Designing a Binder for a FeoA-like Domain

The target is the ferrous iron transporter FeoA-like domain-containing protein from Clostridia, and the binder is a minibinder of 80 residues.

Target sequence: MVVPLSQIDVGEWVSVVWVGSEKSMATRLQDLGFSPQEKICCILKGKPGGMRAYLVRNAVIGLRENNIGEIFVQTQSTDS

Starting binder sequence: SNEELDEALRKNARVIVLPNGDHDEKEVAQFYLELGRLQKRAVKAAGLTKEDREQLRAFVRQLIGMSNSPEVIRELEALQ

Predicted complex (target, then binder):
Amino acid sequence: MVVPLSQIDVGEWVSVVWVGSEKSMATRLQDLGFSPQEKICCILKGKPGGMRAYLVRNAVIGLRENNIGEIFVQTQSTDS
Amino acid sequence: SNEELDEALRKNARVIVLPNGDHDEKEVAQFYLELGRLQKRAVKAAGLTKEDREQLRAFVRQLIGMSNSPEVIRELEALQ
Repeated sequence: MVVPLSQIDVGEWVSVVWVGSEKSMATRLQDLGFSPQEKICCILKGKPGGMRAYLVRNAVIGLRENNIGEIFVQTQSTDS
Repeated sequence: SNEELDEALRKNARVIVLPNGDHDEKEVAQFYLELGRLQKRAVKAAGLTKEDREQLRAFVRQLIGMSNSPEVIRELEALQ
């Protein structure tokens, strides 16, 4: 199931599908590791509508809400 | 998995916030403080080896260098 990164809870591992940001921001995000098939995890949520932190490769990336809604991810398939 | 999350929180220290010029400095500073607290908890759960303490200090120093709030800097310094 493909959803915006904004729907992912702390501790959830997901795979990046694509980045829908405008070109220069999309390039930055992909350089940081938000590229197709990359496995990432939400590690911290700030206040509602605020910043969140994601573990990407070997870095902690803090993103603001507008960037979070522009990254699309696939949740890991489970039958339970 | 949760094991991957716990290990990554203990080991990885590079923090990057995408620059977009938002000036909610209080929210950003609080977010850095919350990240420092999260890292400290993960390090304590691992048993506080000498290497773990060095990683905590490096992580916290990085957050201090990124913060513009004297109040948050003082709280981050206390985590070390």

Structures and outcomes alike are computed, not measured: the effect of each sequence change is inferred from how a structure prediction model scores the interface.

1. Would you keep the L9A + N20Y variant or drop it? Result: Drop it; predicted binding suffers. In the parent, here the starting design, the binder's Leu9 on helix 1 lightly touches the target's Ile43, while Asn20, in a loop, brushes the target's Arg64, Asn66 and Asn67. The variant has no reliable predicted pose, so its new contacts can't be read. One inference is that Tyr20 sets a bulky ring among polar and charged neighbors. The parent stays.

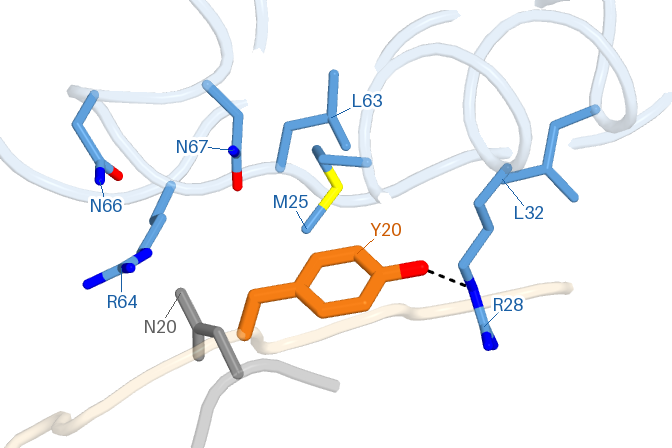
Close-up of N20Y, with the old side chain in gray, the new one in orange and target residues including Met25, Arg64, Asn66 and Asn67 in blue. These views use one predicted model apiece and draw its polar contacts as dashes; the text follows the consensus of the predictions, so the two can differ.

2. In terms of binding, is the A8W + I16W variant an improvement or a regression over the parent? Result: A regression, by prediction. Ala8, on the binder's helix 1, packs against the target's Leu55. Ile16, on strand 1, packs against Leu32 and Ile61 and pairs backbone to backbone with Val60 and Gly62. The model doesn't settle on a pose for the variant. Tryptophan is far larger than either original, so crowding is a fair inference. The parent stays.

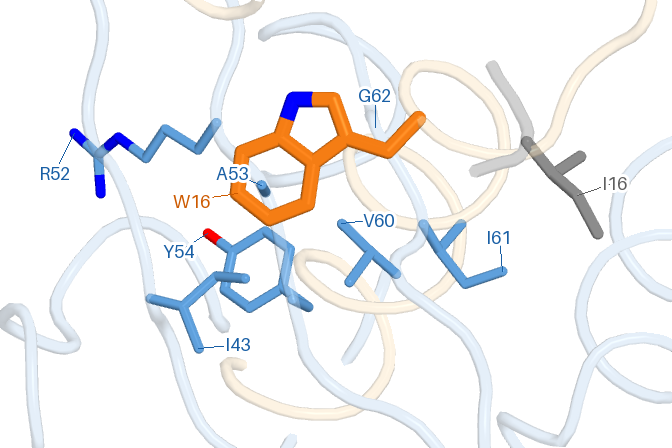
Close-up of I16W, laid onto the earlier design's pose, near the target's Val60, Ile61 and Gly62.

3. I would like to ask, if you don't mind, whether D24W + E27K is bad news for the binding of the binder. Result: Yes, it's bad news, the model predicts. Asp24, in a loop, has no lasting contact with the target. Glu27, on helix 2, lies against the target's Lys47, and its side chain hydrogen-bonds to the backbone of Met51. The variant's own contacts are too uncertain to use. Lys27 would put a positive charge near Lys47, and that repulsion may contribute. The parent stays.

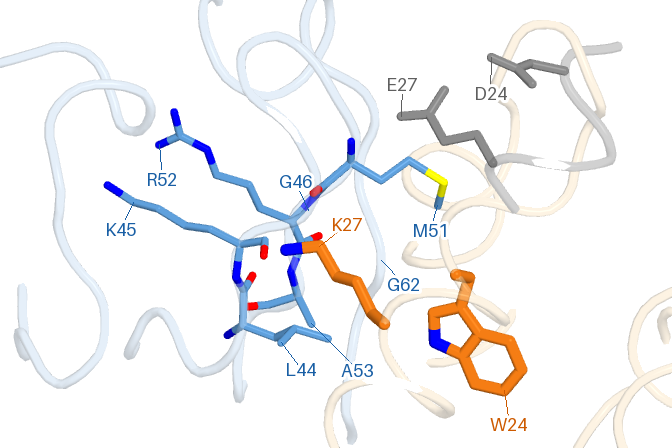
Close-up of E27K and D24W, laid onto the earlier design's pose, near the target's Leu44, Met51 and Arg52.

4. Would you keep the I16A + L38M variant or drop it? Result: Drop it; computed binding suffers. Ile16 is the strand residue that packs on the target's Leu32 and Ile61, and Leu38, on helix 2, packs on Ile43. No trustworthy pose emerges for the variant. Ala16 offers much less nonpolar surface than isoleucine, a likely part of the loss, though L38M came along with it. The parent stays.

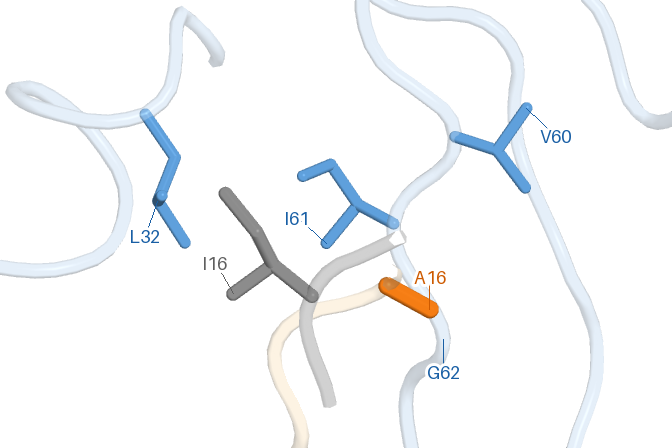
Close-up of I16A with the target's Leu32, Val60, Ile61 and Gly62.

5. Is the L5A + P19K variant an improvement or a regression over the parent, in terms of binding? Result: An improvement, by prediction. Leu5, on helix 1, packs on the target's Cys41 and Ile43; Ala5 only grazes Trp13, Ile43 and Leu55. Pro19, in a loop, lightly touches Arg28, and Lys19 makes no lasting contact. Contacts shrink while the prediction improves, so they don't explain the gain, and the two edits can't be separated. This variant becomes the parent.

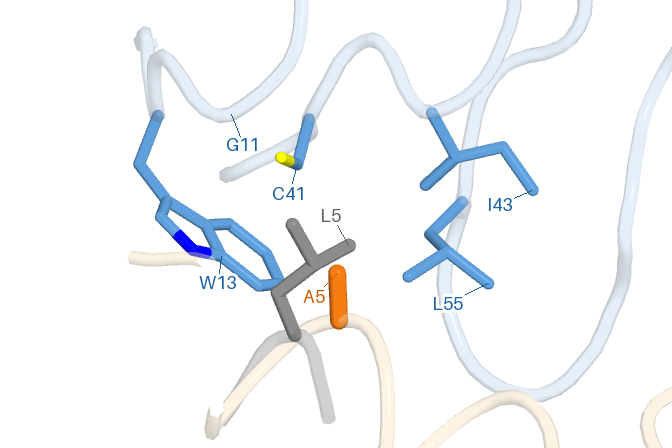
Close-up of L5A with the target's Gly11, Trp13, Cys41, Ile43 and Leu55.

6. May I ask whether S1P + N20I is bad news for the binding of the binder? Result: Yes, the model expects bad news. Ser1, at the start of the chain, makes slight contact with the target's Gly11 and Trp13. Asn20 now packs on Met25 and hydrogen-bonds to Asn67. The variant's pose is not dependable. Isoleucine's side chain cannot hydrogen-bond, so the link to Asn67 would be lost, which plausibly hurts. The parent stays.

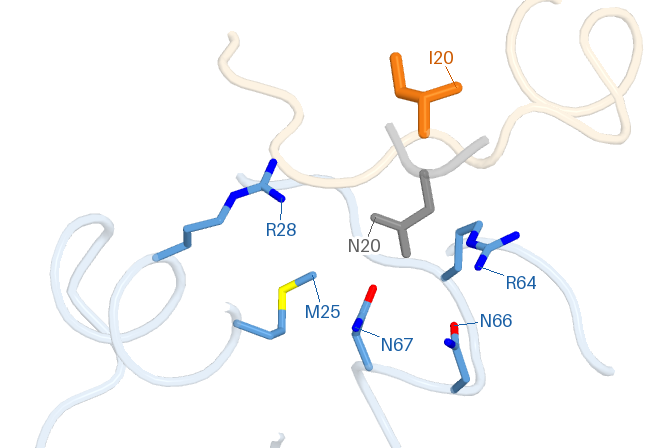
Close-up of N20I, laid onto the earlier design's pose, near the target's Met25, Arg28, Arg64, Asn66 and Asn67.

7. Would you keep the A13P + R14K variant or drop it? Result: Keep it; binding is predicted to improve. Ala13, in the loop before strand 1, just touches the target's Asn58, whereas Pro13 packs on Ala59 and Val60. At position 14, arginine and lysine make the same backbone-to-backbone hydrogen bond with Val60. The added nonpolar contact from proline may help, but the edits came as a pair. This variant becomes the parent.

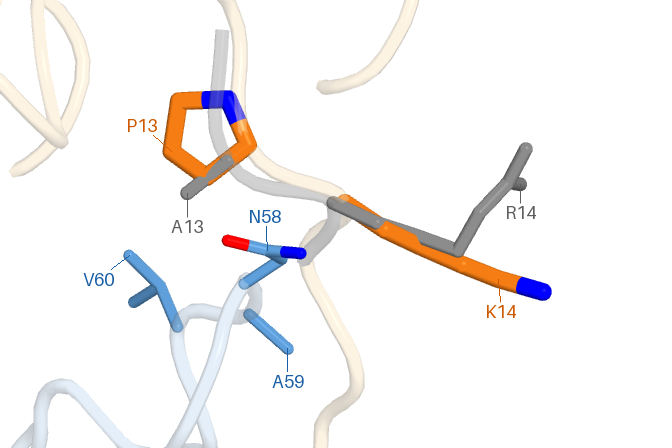
Close-up of R14K and A13P with the target's Asn58, Ala59 and Val60.

8. In terms of binding, is the K14V + V15L variant an improvement or a regression over the parent? Result: A regression, and a large one by prediction. Lys14 bonds through its backbone to the target's Val60, and its strand neighbor Val15 touches Val60 lightly. The variant can't be placed with confidence. Position 14 may favor a positive charge, which valine removes, yet the parent's contacts show no partner for that charge. The parent stays.

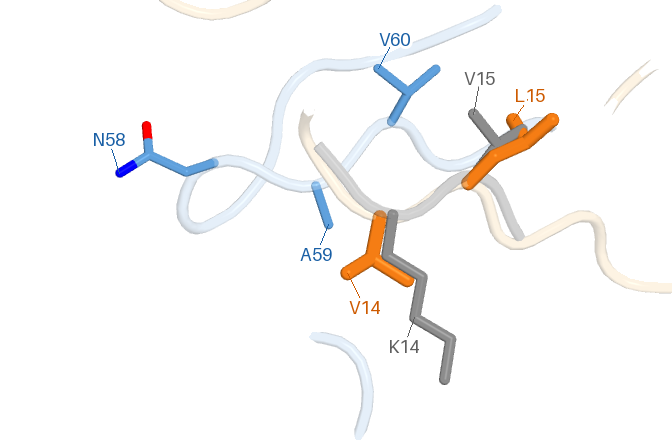
Close-up of K14V and V15L with the target's Asn58, Ala59 and Val60.

9. I wonder, if you don't mind my asking, whether V17T + D22S is bad news for the binding of the binder. Result: Yes, very bad news in the model's estimate. Val17, on strand 1, packs on the target's Met51, and Asp22, in the following loop, has a faint contact with Arg64. What replaces these contacts is unclear, since the pose is unreliable. Threonine is more polar than valine, so it may suit Met51 less well. The parent stays.

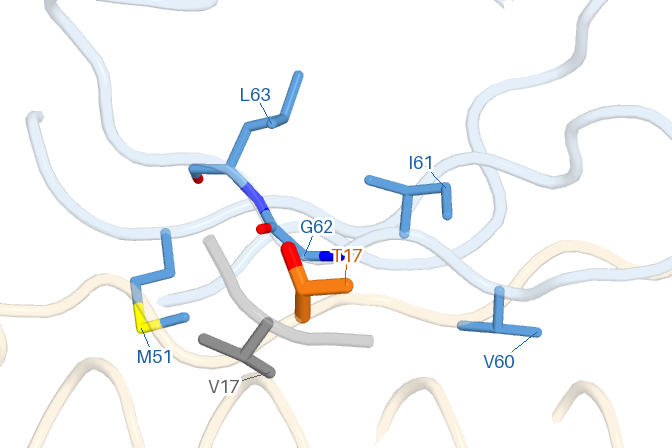
Close-up of V17T, laid onto the earlier design's pose, near the target's Met51, Val60, Ile61, Gly62 and Leu63.

10. Would you keep the V17I + E27R variant or drop it? Result: Drop it; predicted binding suffers badly. Val17 packs on the target's Met51, while Glu27 rests on Lys47 and hydrogen-bonds to the backbone of Met51. Again the variant lacks a firm pose. Arg27, like lysine before it, would bring positive charge toward Lys47, a probable cost; how much V17I adds is unknown. The parent stays.

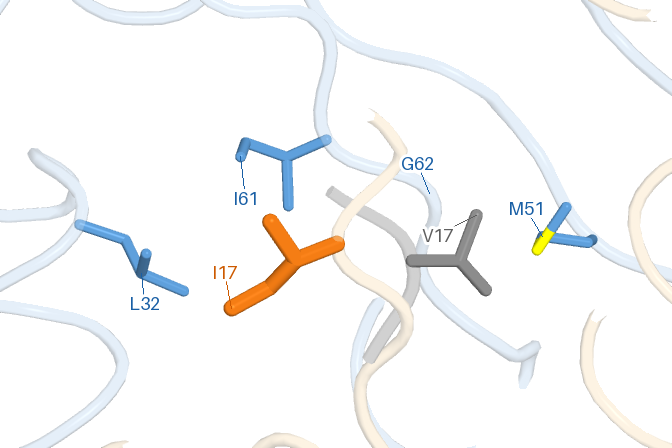
Close-up of V17I with the target's Leu32, Met51, Ile61 and Gly62.

11. Is the E4L + N20D variant an improvement or a regression over the parent? Result: An improvement in predicted binding. Glu4, on helix 1, packs on the target's Trp13, and Leu4 does too. Asn20 gives up its hydrogen bond to Asn67, and Asp20 only skims Met25 and Arg64. A nonpolar leucine should suit the aromatic Trp13 better than a charged glutamate, though N20D may share the credit. This variant becomes the parent.

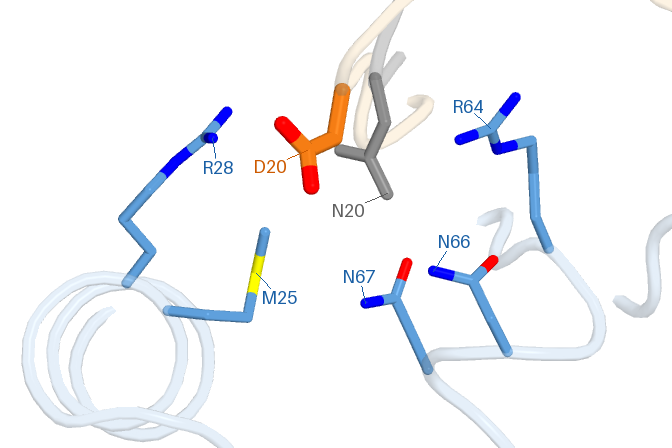
Close-up of N20D with the target's Met25, Arg28, Arg64, Asn66 and Asn67.

12. Might I ask whether L4F + E27A is bad news for the binding of the binder? Result: Yes, it's bad news by prediction. Leu4 packs on the target's Trp13, but Phe4 hardly meets it. Glu27 packs on Met51 and hydrogen-bonds to its backbone; Ala27 keeps no steady contact. Elsewhere the binder's Asp20 gains a salt bridge with the target's Arg28, and Val28 packs on Met51. Alanine's side chain cannot replace the lost hydrogen bond, which may outweigh those gains. The parent stays.

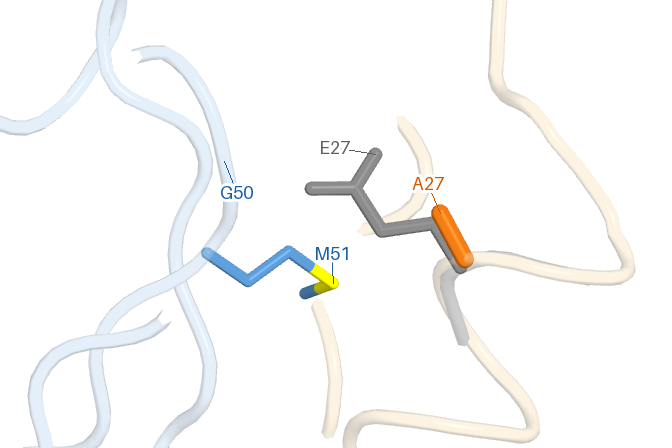
Close-up of E27A with the target's Gly50 and Met51.

13. Would you keep the N2F + V28F variant or drop it? Result: Drop it; computed binding suffers badly. Asn2, near the start of the chain, packs on the target's Gly11 and hydrogen-bonds to its backbone and to Trp13. Phe2 packs on Leu44 instead, and Phe28, on helix 2, packs on Met51 where Val28 only touched it. Meanwhile Leu4 leaves Trp13 for Val10, Ala8 trades Leu55 for Ile43, Pro13 loses Ala59 and Leu9 gains Val60. The bulky rings may have displaced helix 1. The parent stays.

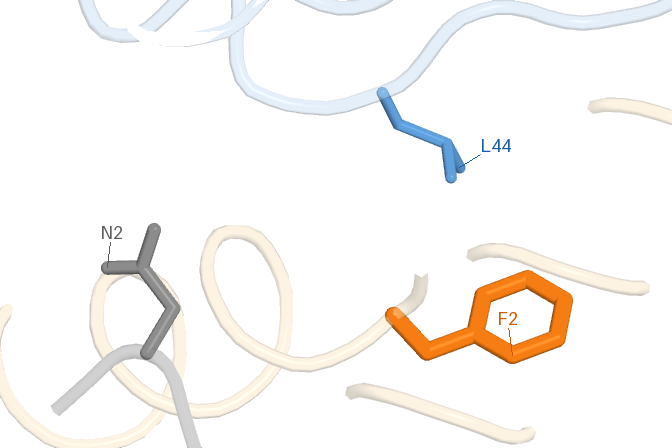
Close-up of N2F, with the old binder laid onto the new pose, near the target's Leu44.

14. In terms of binding, is the H23T + A78E variant an improvement or a regression over the parent? Result: Neither; it is predicted to perform on par. His23, in a loop, and Thr23 each touch the target's Arg64 only lightly. Position 78, on helix 4, has no steady target contact with either residue. Asp22 loses a backbone hydrogen bond to Arg64, with no visible net cost. The parent stays.

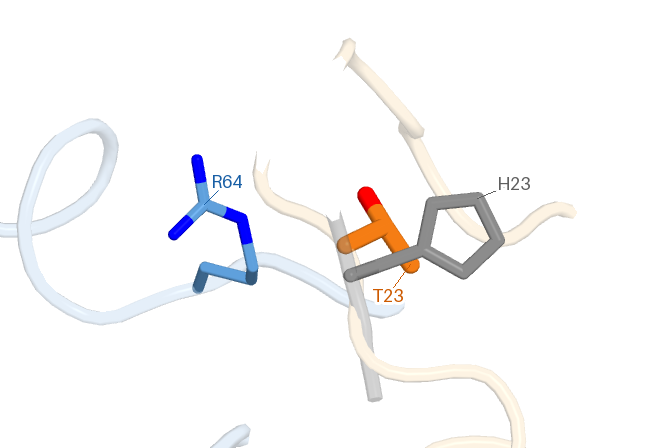
Close-up of H23T with the target's Arg64.

15. Allow me to ask whether E34D + R53L is bad news for the binding of the binder. Result: No, it's good news, the model predicts. Glu34, on helix 2, packs on the target's Leu44, and the shorter Asp34 still does. Position 53, on helix 3, has no steady target contact before or after. The listed contacts therefore don't explain the gain, nor which edit brings it. This variant becomes the parent.

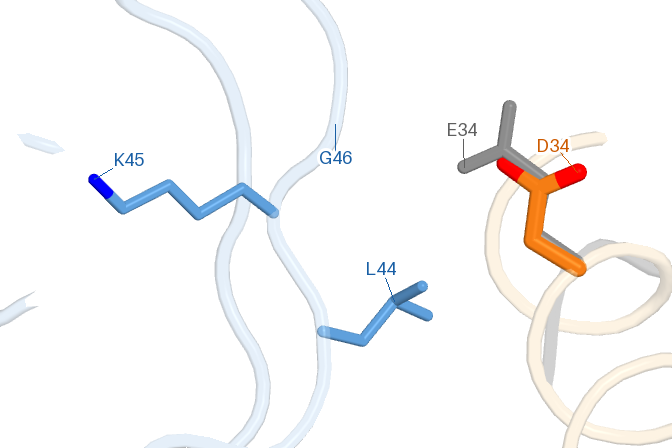
Close-up of E34D with the target's Leu44, Lys45 and Gly46.

16. Would you keep the L9Y + D20V variant or drop it? Result: Drop it; predicted binding suffers badly. Leu9 lightly touches the target's Ile43 and Val60, while Asp20 packs on Met25 and hydrogen-bonds to Asn66. The variant's pose is too uncertain to compare. Valine's side chain can't hydrogen-bond to Asn66, a plausible cause alongside the larger, more polar Tyr9. The parent stays.

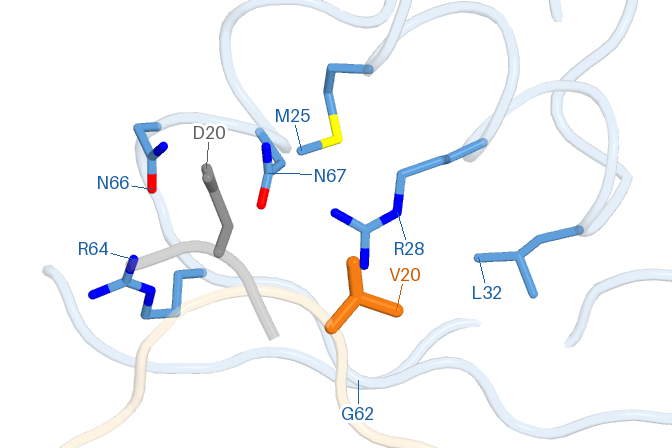
Close-up of D20V, laid onto the earlier design's pose, near the target's Met25, Arg28, Arg64, Asn66 and Asn67.

17. Is the L9F + K14Y variant an improvement or a regression over the parent? Result: A regression, and a large one by prediction. Leu9 makes its light contacts with the target's Ile43 and Val60, and Lys14 holds its backbone hydrogen bond with Val60. No dependable pose shows what changes. Tyr14, like valine earlier, removes the positive charge, which may matter, but L9F could be equally to blame. The parent stays.

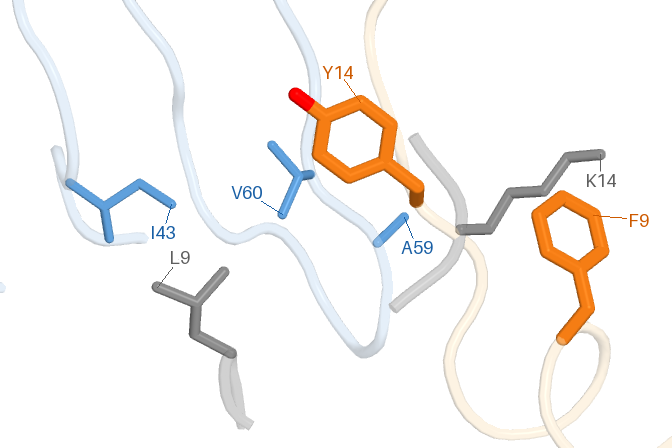
Close-up of K14Y and L9F, laid onto the earlier design's pose, near the target's Ile43, Ala59 and Val60.

The overall best is the E34D + R53L variant, which also carries L5A, P19K, A13P, R14K, E4L and N20D. It is predicted to bind far better than the starting design, with a confidently modelled interface.

Final binder sequence: SNELADEALRKNPKVIVLKDGDHDEKEVAQFYLDLGRLQKRAVKAAGLTKEDLEQLRAFVRQLIGMSNSPEVIRELEALQ

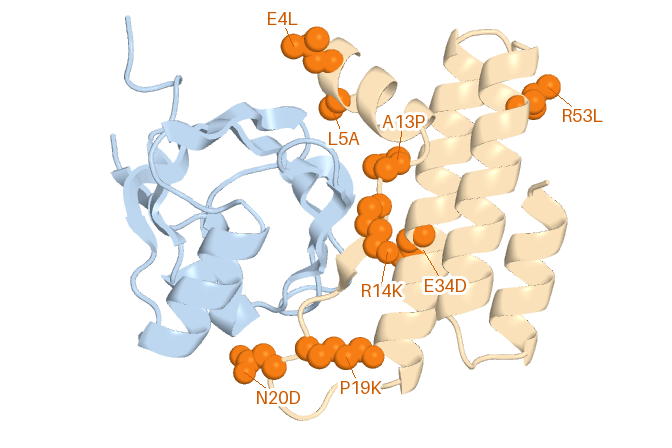
The whole final complex, with the target in pale blue, the binder in pale orange and the side chains that differ from the start as orange spheres.

So what does this target want from a binder? The predictions favor a strand that pairs with the target's Val60 and Gly62 through its backbone. On that strand, position 16 wants a mid-sized nonpolar side chain: isoleucine fits by Leu32 and Ile61, while variants with alanine or tryptophan rank worse. Position 17 favors valine against Met51, and position 14 favors lysine over valine or tyrosine.

On helix 2, Phe31, Leu35 and Leu38 give nonpolar cover to Leu44 and its neighbors. Glu27 is worth keeping for its bond to the backbone of Met51, since every variant with lysine, arginine or alanine there ranks worse. On helix 1, leucine suits position 4, beside Trp13, and position 9, where alanine, tyrosine and phenylalanine all appear in losing variants. Position 20 favors a polar side chain, with aspartate in the best design, near Arg28, Arg64 and Asn66.

What to avoid, then, is positive charge near Lys47, greasy or bulky side chains at position 20, and large aromatics forced into close-packed spots. Hold these lessons loosely: every variant changes two residues at once, so no edit is tested alone, and some gains have no explanation in the contacts.